The target was a DUF3887 domain-containing protein from Mesorhizobium.

Target sequence: MATLEISSSERDRIERVLQAAISGSWKEFKPLPDEPFSSEKSMLDQFEDSSNRIRRAGANLEKSTGIELQEDGTRFILTKFNSNDGTSIILTLHSTDDSEFSIISIWNFFQGTGPQIVVQ

Starting binder sequence: EEPEEEEELEELEELGEEIIDFINDGFKSLIASHPNFLDPNDPESAVVWAAIRLFLRLFSLYRTLVRRLRQ

This is the structural model for those sequences.
Amino acid sequence: MATLEISSSERDRIERVLQAAISGSWKEFKPLPDEPFSSEKSMLDQFEDSSNRIRRAGANLEKSTGIELQEDGTRFILTKFNSNDGTSIILTLHSTDDSEFSIISIWNFFQGTGPQIVVQ
Amino acid sequence: EEPEEEEELEELEELGEEIIDFINDGFKSLIASHPNFLDPNDPESAVVWAAIRLFLRLFSLYRTLVRRLRQ
């Protein structure tokens, strides 16, 4: 039976995604999932937009996490990164189980709520 | 023969990118409309999660299909 709390492996991966986004480094972000992206082009676009928003928010980010258990025992982990300016970024991970050996993939990483960002 | 199969695989991959973008656009729109969906005390949370679950299942089916076609 999978737990309703995120595992240490899942938590670490979320933090590494955040650090890559703060650094603005696709090189740091690309190897983070254990499975290939479904679309690298789409994910690169998502990463660049999300990284820009996170970097603008600075040190005021807050993190909240929700877990959706699947019938096959895998789990989706949605993390919302919020800032005081109303910007919100959603990171969706898929994880095969709650062990340290889970297979973790990144499904999306984009703005969830808040003001629309002006594209320049 | 094999060049034709490569072209079909490339077309499937391009279609896949459009499907992924469509699913993610719906997911993004849903979340933007319900910003408190992660709060378990929000009365709409269960309904929003049901809709999120549908989008994630469509995405999962697509990933499974692509893996099978690439084998």
């Amino acid at each position: 039976m999978a737990t309703l709390e995120i595992s240490s492996s899942e938590r670490d991966r979320i933090e590494r995604v955040l650090q890559a986004a703060i650094s603005g480094s696709w090189k740091e972000f690309k190897p983070l999932p254990d499975e290939p992206f479904s679309s690298e082009k789409s994910m690169l676009d998502q990463f660049e937009d999300s990284s820009n928003r996170i970097r603008r928010a600075g040190a005021n980010l807050e993190k909240s996490t929700g877990i959706e258990l699947q019938e096959d025992g895998t789990r989706f982990i949605l993390t919302k990164f919020n800032s005081n300016d109303g910007t919100s970024i959603i990171l969706t991970l898929h994880s095969t189980d709650d062990s340290e050996f889970s297979i973790i993939s990144i499904w999306n990483f984009f703005q969830g709520t808040g003001p629309q960002i002006v594209v320049q | 023969e094999e060049p034709e199969e490569e072209e079909e695989l490339e077309e499937l991959e391009e279609l896949g990118e459009e499907i992924i973008d469509f699913i993610n656009d719906g997911f993004k729109s849903l979340i933007a409309s319900h910003p408190n969906f992660l709060d378990p005390n929000d009365p709409e949370s269960a309904v929003v999660w049901a809709a999120i679950r549908l989008f994630l299942r469509l995405f999962s089916l697509y990933r499974t299909l692509v893996r099978r076609l690439r084998q």

All structures described here, and every gain, loss or lack of change in binding, were computed rather than measured.

## Mutant 1: V47E

With V47E, the predicted affinity of the binder for the target rose. The starting design could not be placed on the target with confidence, so Val47, in the binder's second helix, had no known contacts. Glu47 made no lasting contact either. Exchanging a β-branched hydrophobic residue for a charged one better suited to a helix may have helped indirectly, through the binder's own fold. This mutant became the baseline.

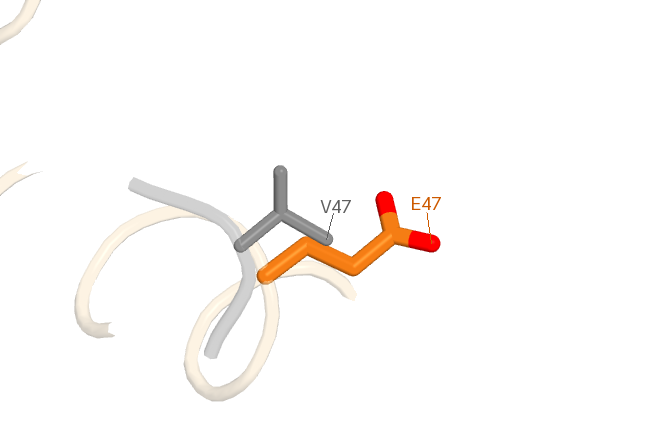
The V47E site, with no target residue near enough to be drawn; in the close-ups, the old side chain is gray, the new one orange and target residues blue. Here and below, any dashes link polar atoms that lie close in one sampled model; some don't hold up in repeat predictions, and the text doesn't count them.

## Mutant 2: R63T

In terms of predicted binding, R63T was a step backward from the baseline. Arg63, in the second helix, had formed a salt bridge with the target's Glu35, hydrogen-bonded to its Ser38 and packed against its Trp107. With threonine, the model no longer settled on a binding mode. A short, neutral side chain presumably could not replace one that combined reach with positive charge, and Arg63 was retained.

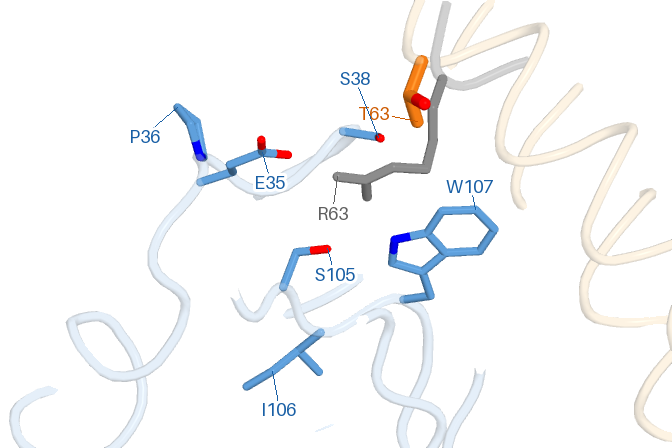
R63T beside target residues Glu35, Ser38 and Trp107.

## Mutant 3: A32I

The A32I mutant had a lower predicted affinity than the baseline. Ala32, in the first helix, had rested against Thr113 in a glycine-flanked loop of the target, whereas the isoleucine version could not be positioned reliably. A bulky, branched hydrophobic group may have fitted poorly against this small, polar stretch. The substitution was discarded.

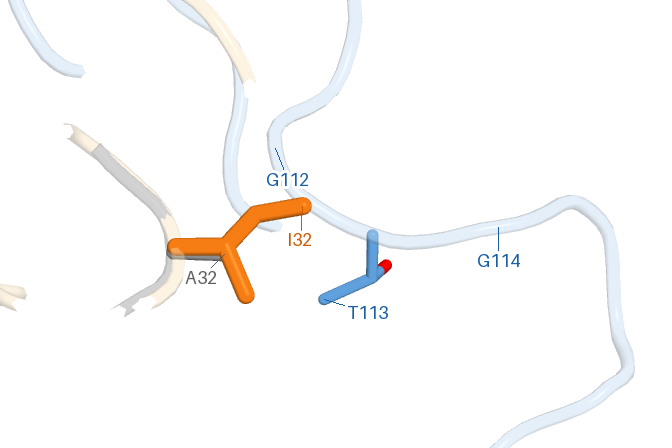
A32I next to the target's Gly112, Thr113 and Gly114.

## Mutant 4: R63V

With R63V, computed affinity fell below that of the baseline. The complex became uncertain once the arginine that had engaged the target's Glu35, Ser38 and Trp107 was removed. Valine resembles threonine in shape but lacks its hydroxyl, so the two results together suggested that a short, branched residue was inadequate here whether polar or not. The baseline was unchanged.

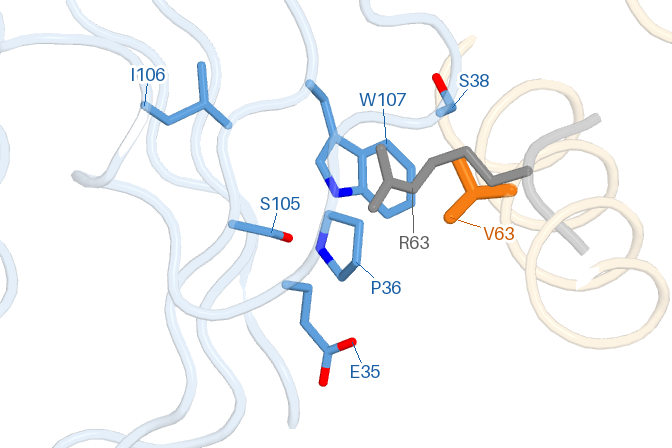
R63V with the target's Glu35, Ser38 and Trp107 nearby.

## Mutant 5: R53H

For predicted binding, R53H was a setback. Arg53, in the second helix, had lain against the target's Glu68 and formed a salt bridge with it; the histidine mutant had no dependable placement. Histidine is shorter and mostly uncharged at neutral pH, which probably made it a poor partner for the carboxylate. Arg53 was kept.

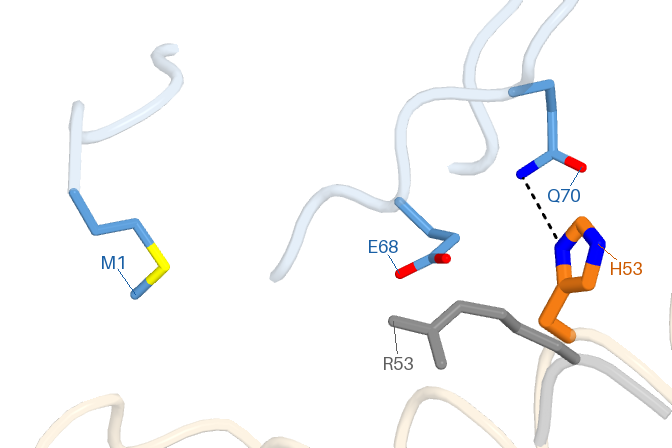
R53H near target residues Glu68 and Gln70.

## Mutant 6: P35Q

Modelled affinity was lower for P35Q than for the baseline. Pro35, in the loop joining the binder's helices, had hydrogen-bonded through its backbone to the target's Lys80. Glutamine offers the same backbone carbonyl, yet no clear binding mode emerged. The proline ring may therefore have served to hold the loop in a shape that presented this group, and it stayed in place.

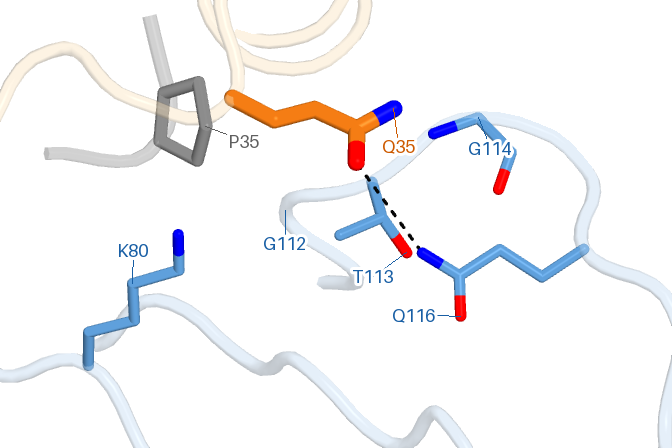
P35Q alongside the target's Lys80 and the loop from Gly112 to Gly114.

## Mutant 7: P40L

With P40L, the expected affinity for the target declined. Pro40, in the same binder loop, had made no persistent contact with the target, but its replacement left the arrangement of the complex unresolved. The contacts did not explain this result, although greater loop flexibility was a plausible cause. The leucine was not carried forward.

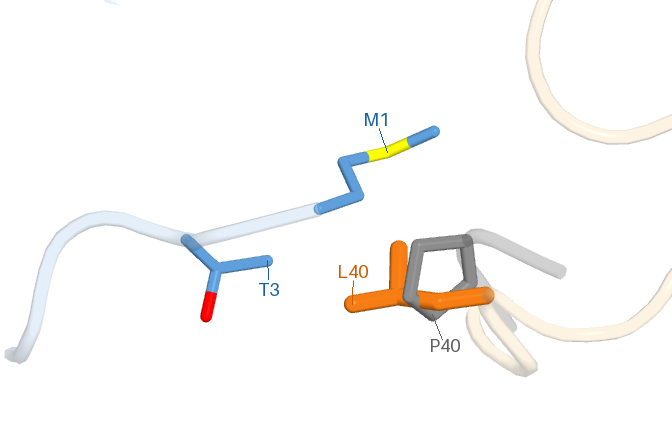
P40L with target residues Met1 and Thr3.

## Mutant 8: K28Q

In terms of predicted binding, K28Q was an improvement over the baseline. Lys28, in the first helix, had packed against the target's Phe110. Gln28 preserved that packing and added a hydrogen bond to the backbone of the target's Gln111. The gain probably arose because glutamine could lay its methylene groups against the ring while its amide reached the main chain. The new baseline carried V47E/K28Q.

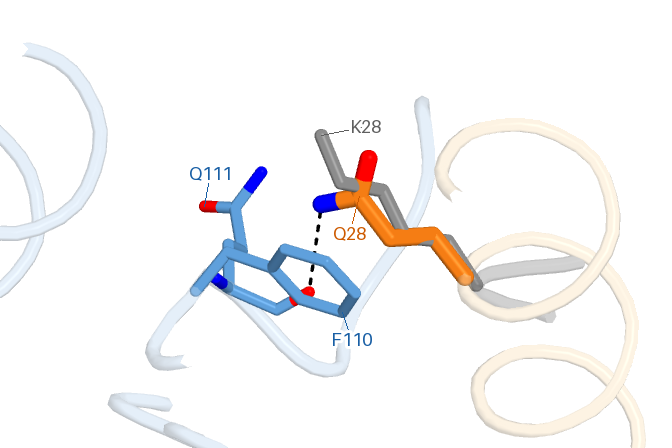
K28Q against the target's Phe110 and Gln111.

## Mutant 9: F27P/Q28E

The F27P/Q28E mutant had a far lower predicted affinity than the baseline. In the first helix, Phe27 had packed against the target's Asn108 and Phe110, while Gln28 had contacted Phe110 and the Gln111 backbone. The double mutant could not be confidently placed. Proline removed an aromatic surface and probably distorted the helix, and glutamate lacks the amide hydrogen-bond donor of glutamine. Their effects could not be separated, and neither was adopted.

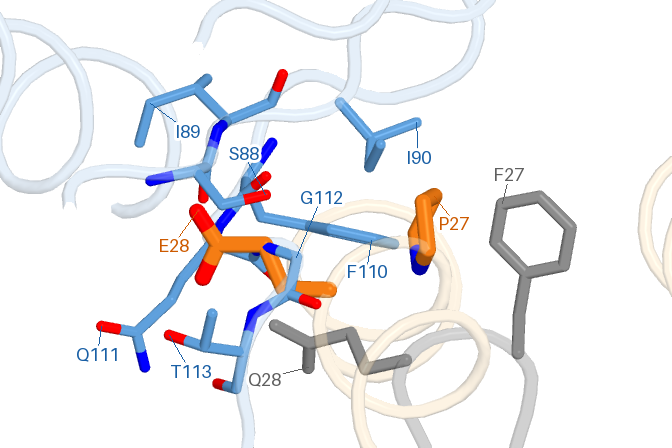
F27P/Q28E laid onto the earlier design's pose, near target residues Ile90, Phe110 and Gln111.

## Mutant 10: E17L/L56V

With E17L/L56V, predicted affinity dropped. Glu17, in the first helix, had hydrogen-bonded to the target's Ser39, whereas Leu17 made no stable contact. In the second helix, Val56 kept the packing of Leu56 against the target's Phe76 and also met its Trp107. The binder's Phe27 and Ile52 gained contact with Phe76, but its Phe37 lost contact with the target's Ile90. The rearranged packing apparently did not make up for what was lost, and the baseline stood.

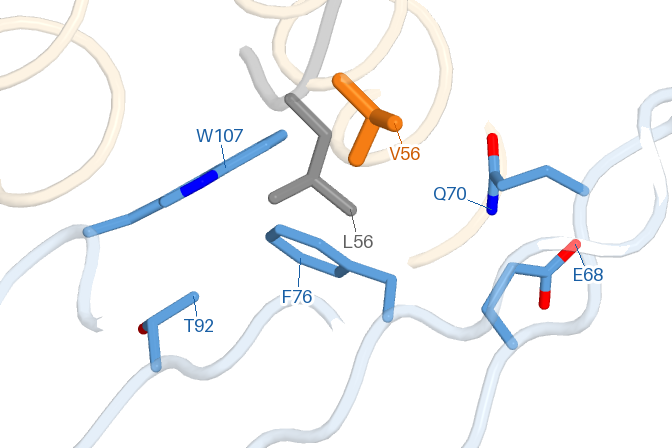
L56V, from the double mutant, among target residues Phe76, Thr92 and Trp107.

## Mutant 11: E17L

On its own, E17L was also a step backward in computed binding. Leucine only grazed the target's Ser39 and could not accept the hydrogen bond that glutamate had made, suggesting that this edge of the interface needed a polar group. E17L could thus have accounted for the decline of the preceding mutant, leaving the effect of L56V undetermined. Glu17 was retained.

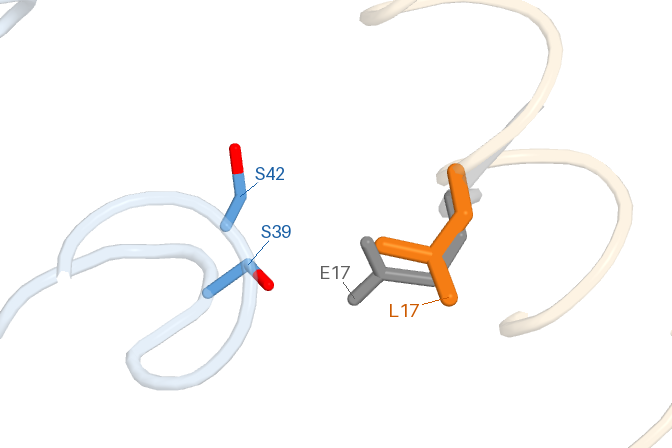
E17L facing the target's Ser39 and Ser42.

## Mutant 12: L56W/R63S

Predicted affinity for L56W/R63S was below that of the baseline. Where Leu56 had touched the target's Phe76, Trp56 spread across its Glu68, Phe76, Leu78, Thr92 and Trp107. Ser63, however, gave up the arginine's interactions with the target's Glu35, Ser38 and Trp107 and merely brushed its Phe37. Elsewhere, the binder's Trp49 gained contact with target Gly66, while the binder's Phe37, Leu38 and Tyr62 lost their packing against target Ile90, Thr65 and Ser38, respectively.

Given the earlier results at position 63, loss of the arginine was a likely contributor, but the large indole may also have shifted the binder. Neither substitution was kept.

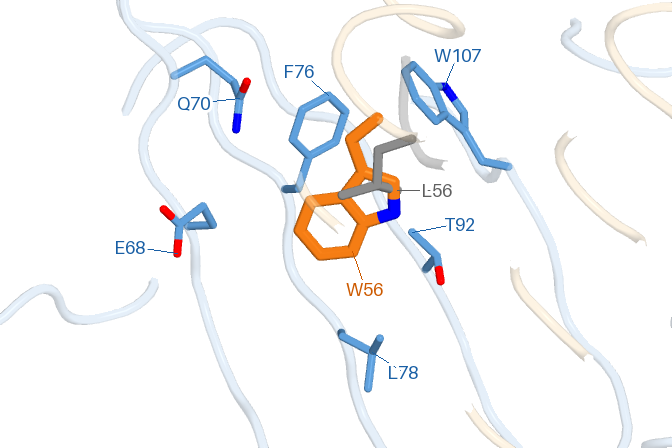
L56W, from the double mutant, surrounded by the target's Glu68, Phe76, Leu78, Thr92 and Trp107.

## Mutant 13: L38T/W49R

With L38T/W49R, the modelled affinity of the binder decreased. In the binder's loop, Leu38 had packed against the target's Ser64 and Thr65, and Thr38 lay against Thr65 and Gly66 instead. In the second helix, Trp49 had covered the target's Glu68 and Leu78. Arg49 still packed against Glu68 and added a salt bridge to it and a hydrogen bond to the backbone of target Ile67, but no longer reached Leu78.

The binder's Ile31 and Phe37 moved against target Lys80, while its Phe27, Pro35 and Phe37 lost their respective contacts with target Phe110, Lys80 and Ile90. New polar bonds seemed not to compensate for the disturbed hydrophobic packing, although neither substitution could be singled out. Both were set aside.

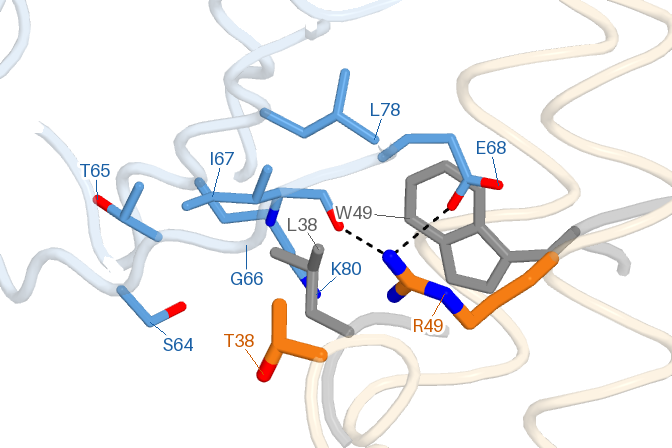
L38T/W49R along the target strand from Ser64 to Glu68, with Leu78 and Lys80.

## Mutant 14: N24F

In terms of predicted binding, N24F was a large step backward. Asn24, in the first helix, had packed against the target's Phe110, and with phenylalanine the model found no convincing complex. Aromatic rings often pair well, but this one may have been too large for the space or ill suited to the target's nearby polar Gln46 and Asn108. Asn24 remained.

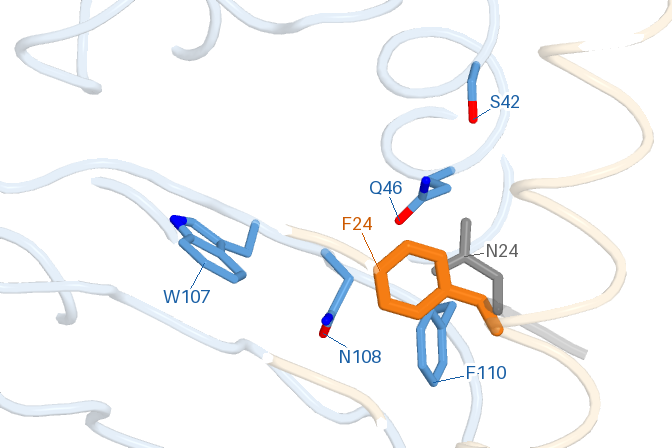
N24F near the target's Gln46, Trp107, Asn108 and Phe110.

## Mutant 15: A32N

The A32N mutant had a much lower computed affinity than the baseline. Asn32 kept the alanine's contact with the target's Thr113, extended it to Gly112 and hydrogen-bonded to the Thr113 backbone, so the contacts did not account for the decline. Asparagine is less favorable in a helix than alanine and, like isoleucine, branches near the backbone; either property might have been costly. Ala32 was kept.

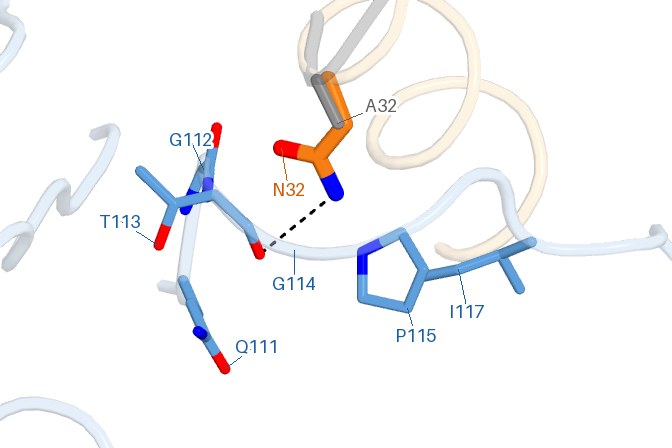
A32N beside the target's Gly112, Thr113 and Gly114.

## Mutant 16: S45R/F59L

With S45R/F59L, predicted affinity rose sharply. Both positions lay in the second helix. Neither Ser45 nor Arg45 made a sustained contact with the target, and Leu59 packed against the target's Trp107 as Phe59 had, leaving the gain without an evident source among the contacts. Leucine may have fitted the indole better, or arginine may have stabilized the helix or offset some of the binder's negative charge. Neither was tested alone, and both entered the baseline alongside V47E/K28Q.

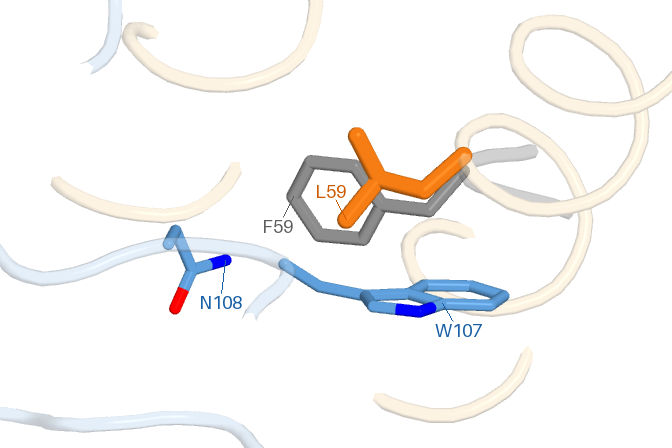
F59L, from the double mutant, next to target residues Trp107 and Asn108.

## Mutant 17: R57G

For predicted binding, R57G was a major setback relative to the new baseline. Position 57, in the second helix, had no steady contact with the target as either arginine or glycine. Elsewhere, the binder's Phe27 gained packing against target Asn108, and its Glu17 lost the hydrogen bond to target Ser39. Glycine probably destabilized the helix that presented the neighboring interface residues. Arg57 was retained.

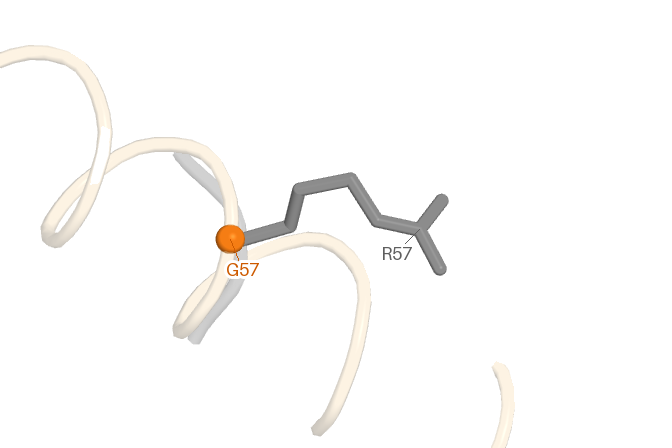
The R57G site, with no target residue close enough to appear.

## Mutant 18: E17Q/A32Q

The E17Q/A32Q mutant had a predicted affinity similar to that of the baseline. Glu17 had hydrogen-bonded to the target's Ser39 and packed against its Lys41; Gln17 packed against Lys41 and Ser42 and bonded to the target's Asp45 instead. Gln32 extended the alanine's contact with target Thr113 to Gly112 and Gly114, and hydrogen-bonded to the Thr113 backbone. The binder's Ile20 also came to rest on target Ser38 and Ser42.

Glutamine may have been tolerated because it preserved polarity at position 17 and, at position 32, suited a helix better than asparagine or isoleucine. Opposing effects could also have cancelled. The broader contact brought no clear predicted gain, and the baseline was unchanged.

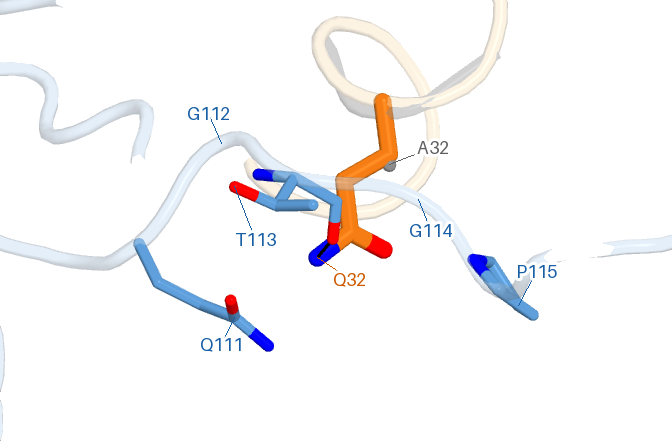
A32Q, from the double mutant, against the target's Gly112, Thr113 and Gly114.

## The resulting design

The best design was K28Q/S45R/V47E/F59L. Its predicted binding was far better than that of the starting sequence, and its interface was modelled with confidence.

Final binder sequence: EEPEEEEELEELEELGEEIIDFINDGFQSLIASHPNFLDPNDPERAEVWAAIRLFLRLLSLYRTLVRRLRQ

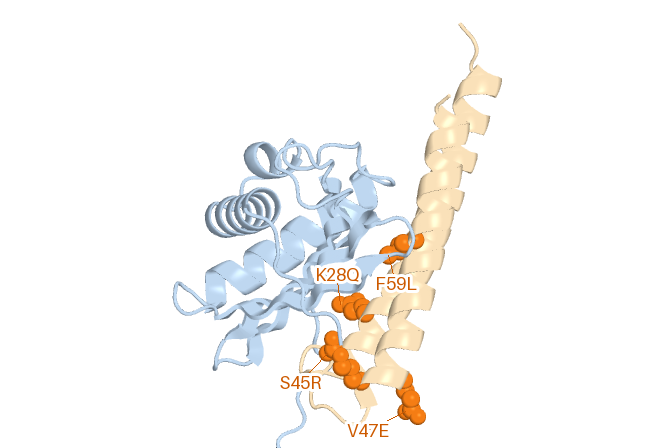
The whole final complex, with the target in pale blue, the binder in pale orange and the side chains that differ from the start as orange spheres.

## What the predictions favored

The predictions favored a hydrophobic center bordered by polar and charged contacts. In the binder, Phe27 packed against target Phe110, Ile31 and Phe37 against Ile90, Phe37 and Trp49 against Leu78, Leu56 against Phe76, and Leu59 against Trp107. Several of these residues were changed only in pairs or not at all, so their individual importance remained uncertain.

Along the first helix, the models favored polar side chains: Glu17 toward the target's Ser39 and Lys41, the small Asn24 toward its Asn108 and Phe110, and Gln28 toward its Phe110 and Gln111 backbone. Alanine sufficed at position 32. Along the second helix, they favored long, positive side chains opposite the target's glutamates, with Arg53 facing Glu68 and Arg63 facing Glu35, where the binder's untested Arg67 also formed a salt bridge. Arg45 and Glu47 belonged to the preferred design without steadily touching the target.

The predictions argued against shortening Arg53 or Arg63, placing leucine at binder position 17, phenylalanine at 24, or isoleucine or asparagine at 32. They also favored keeping the loop's Pro35 and Pro40 and avoiding helix-disrupting substitutions, even away from the interface. Additional contacts alone were not a reliable sign of stronger predicted binding.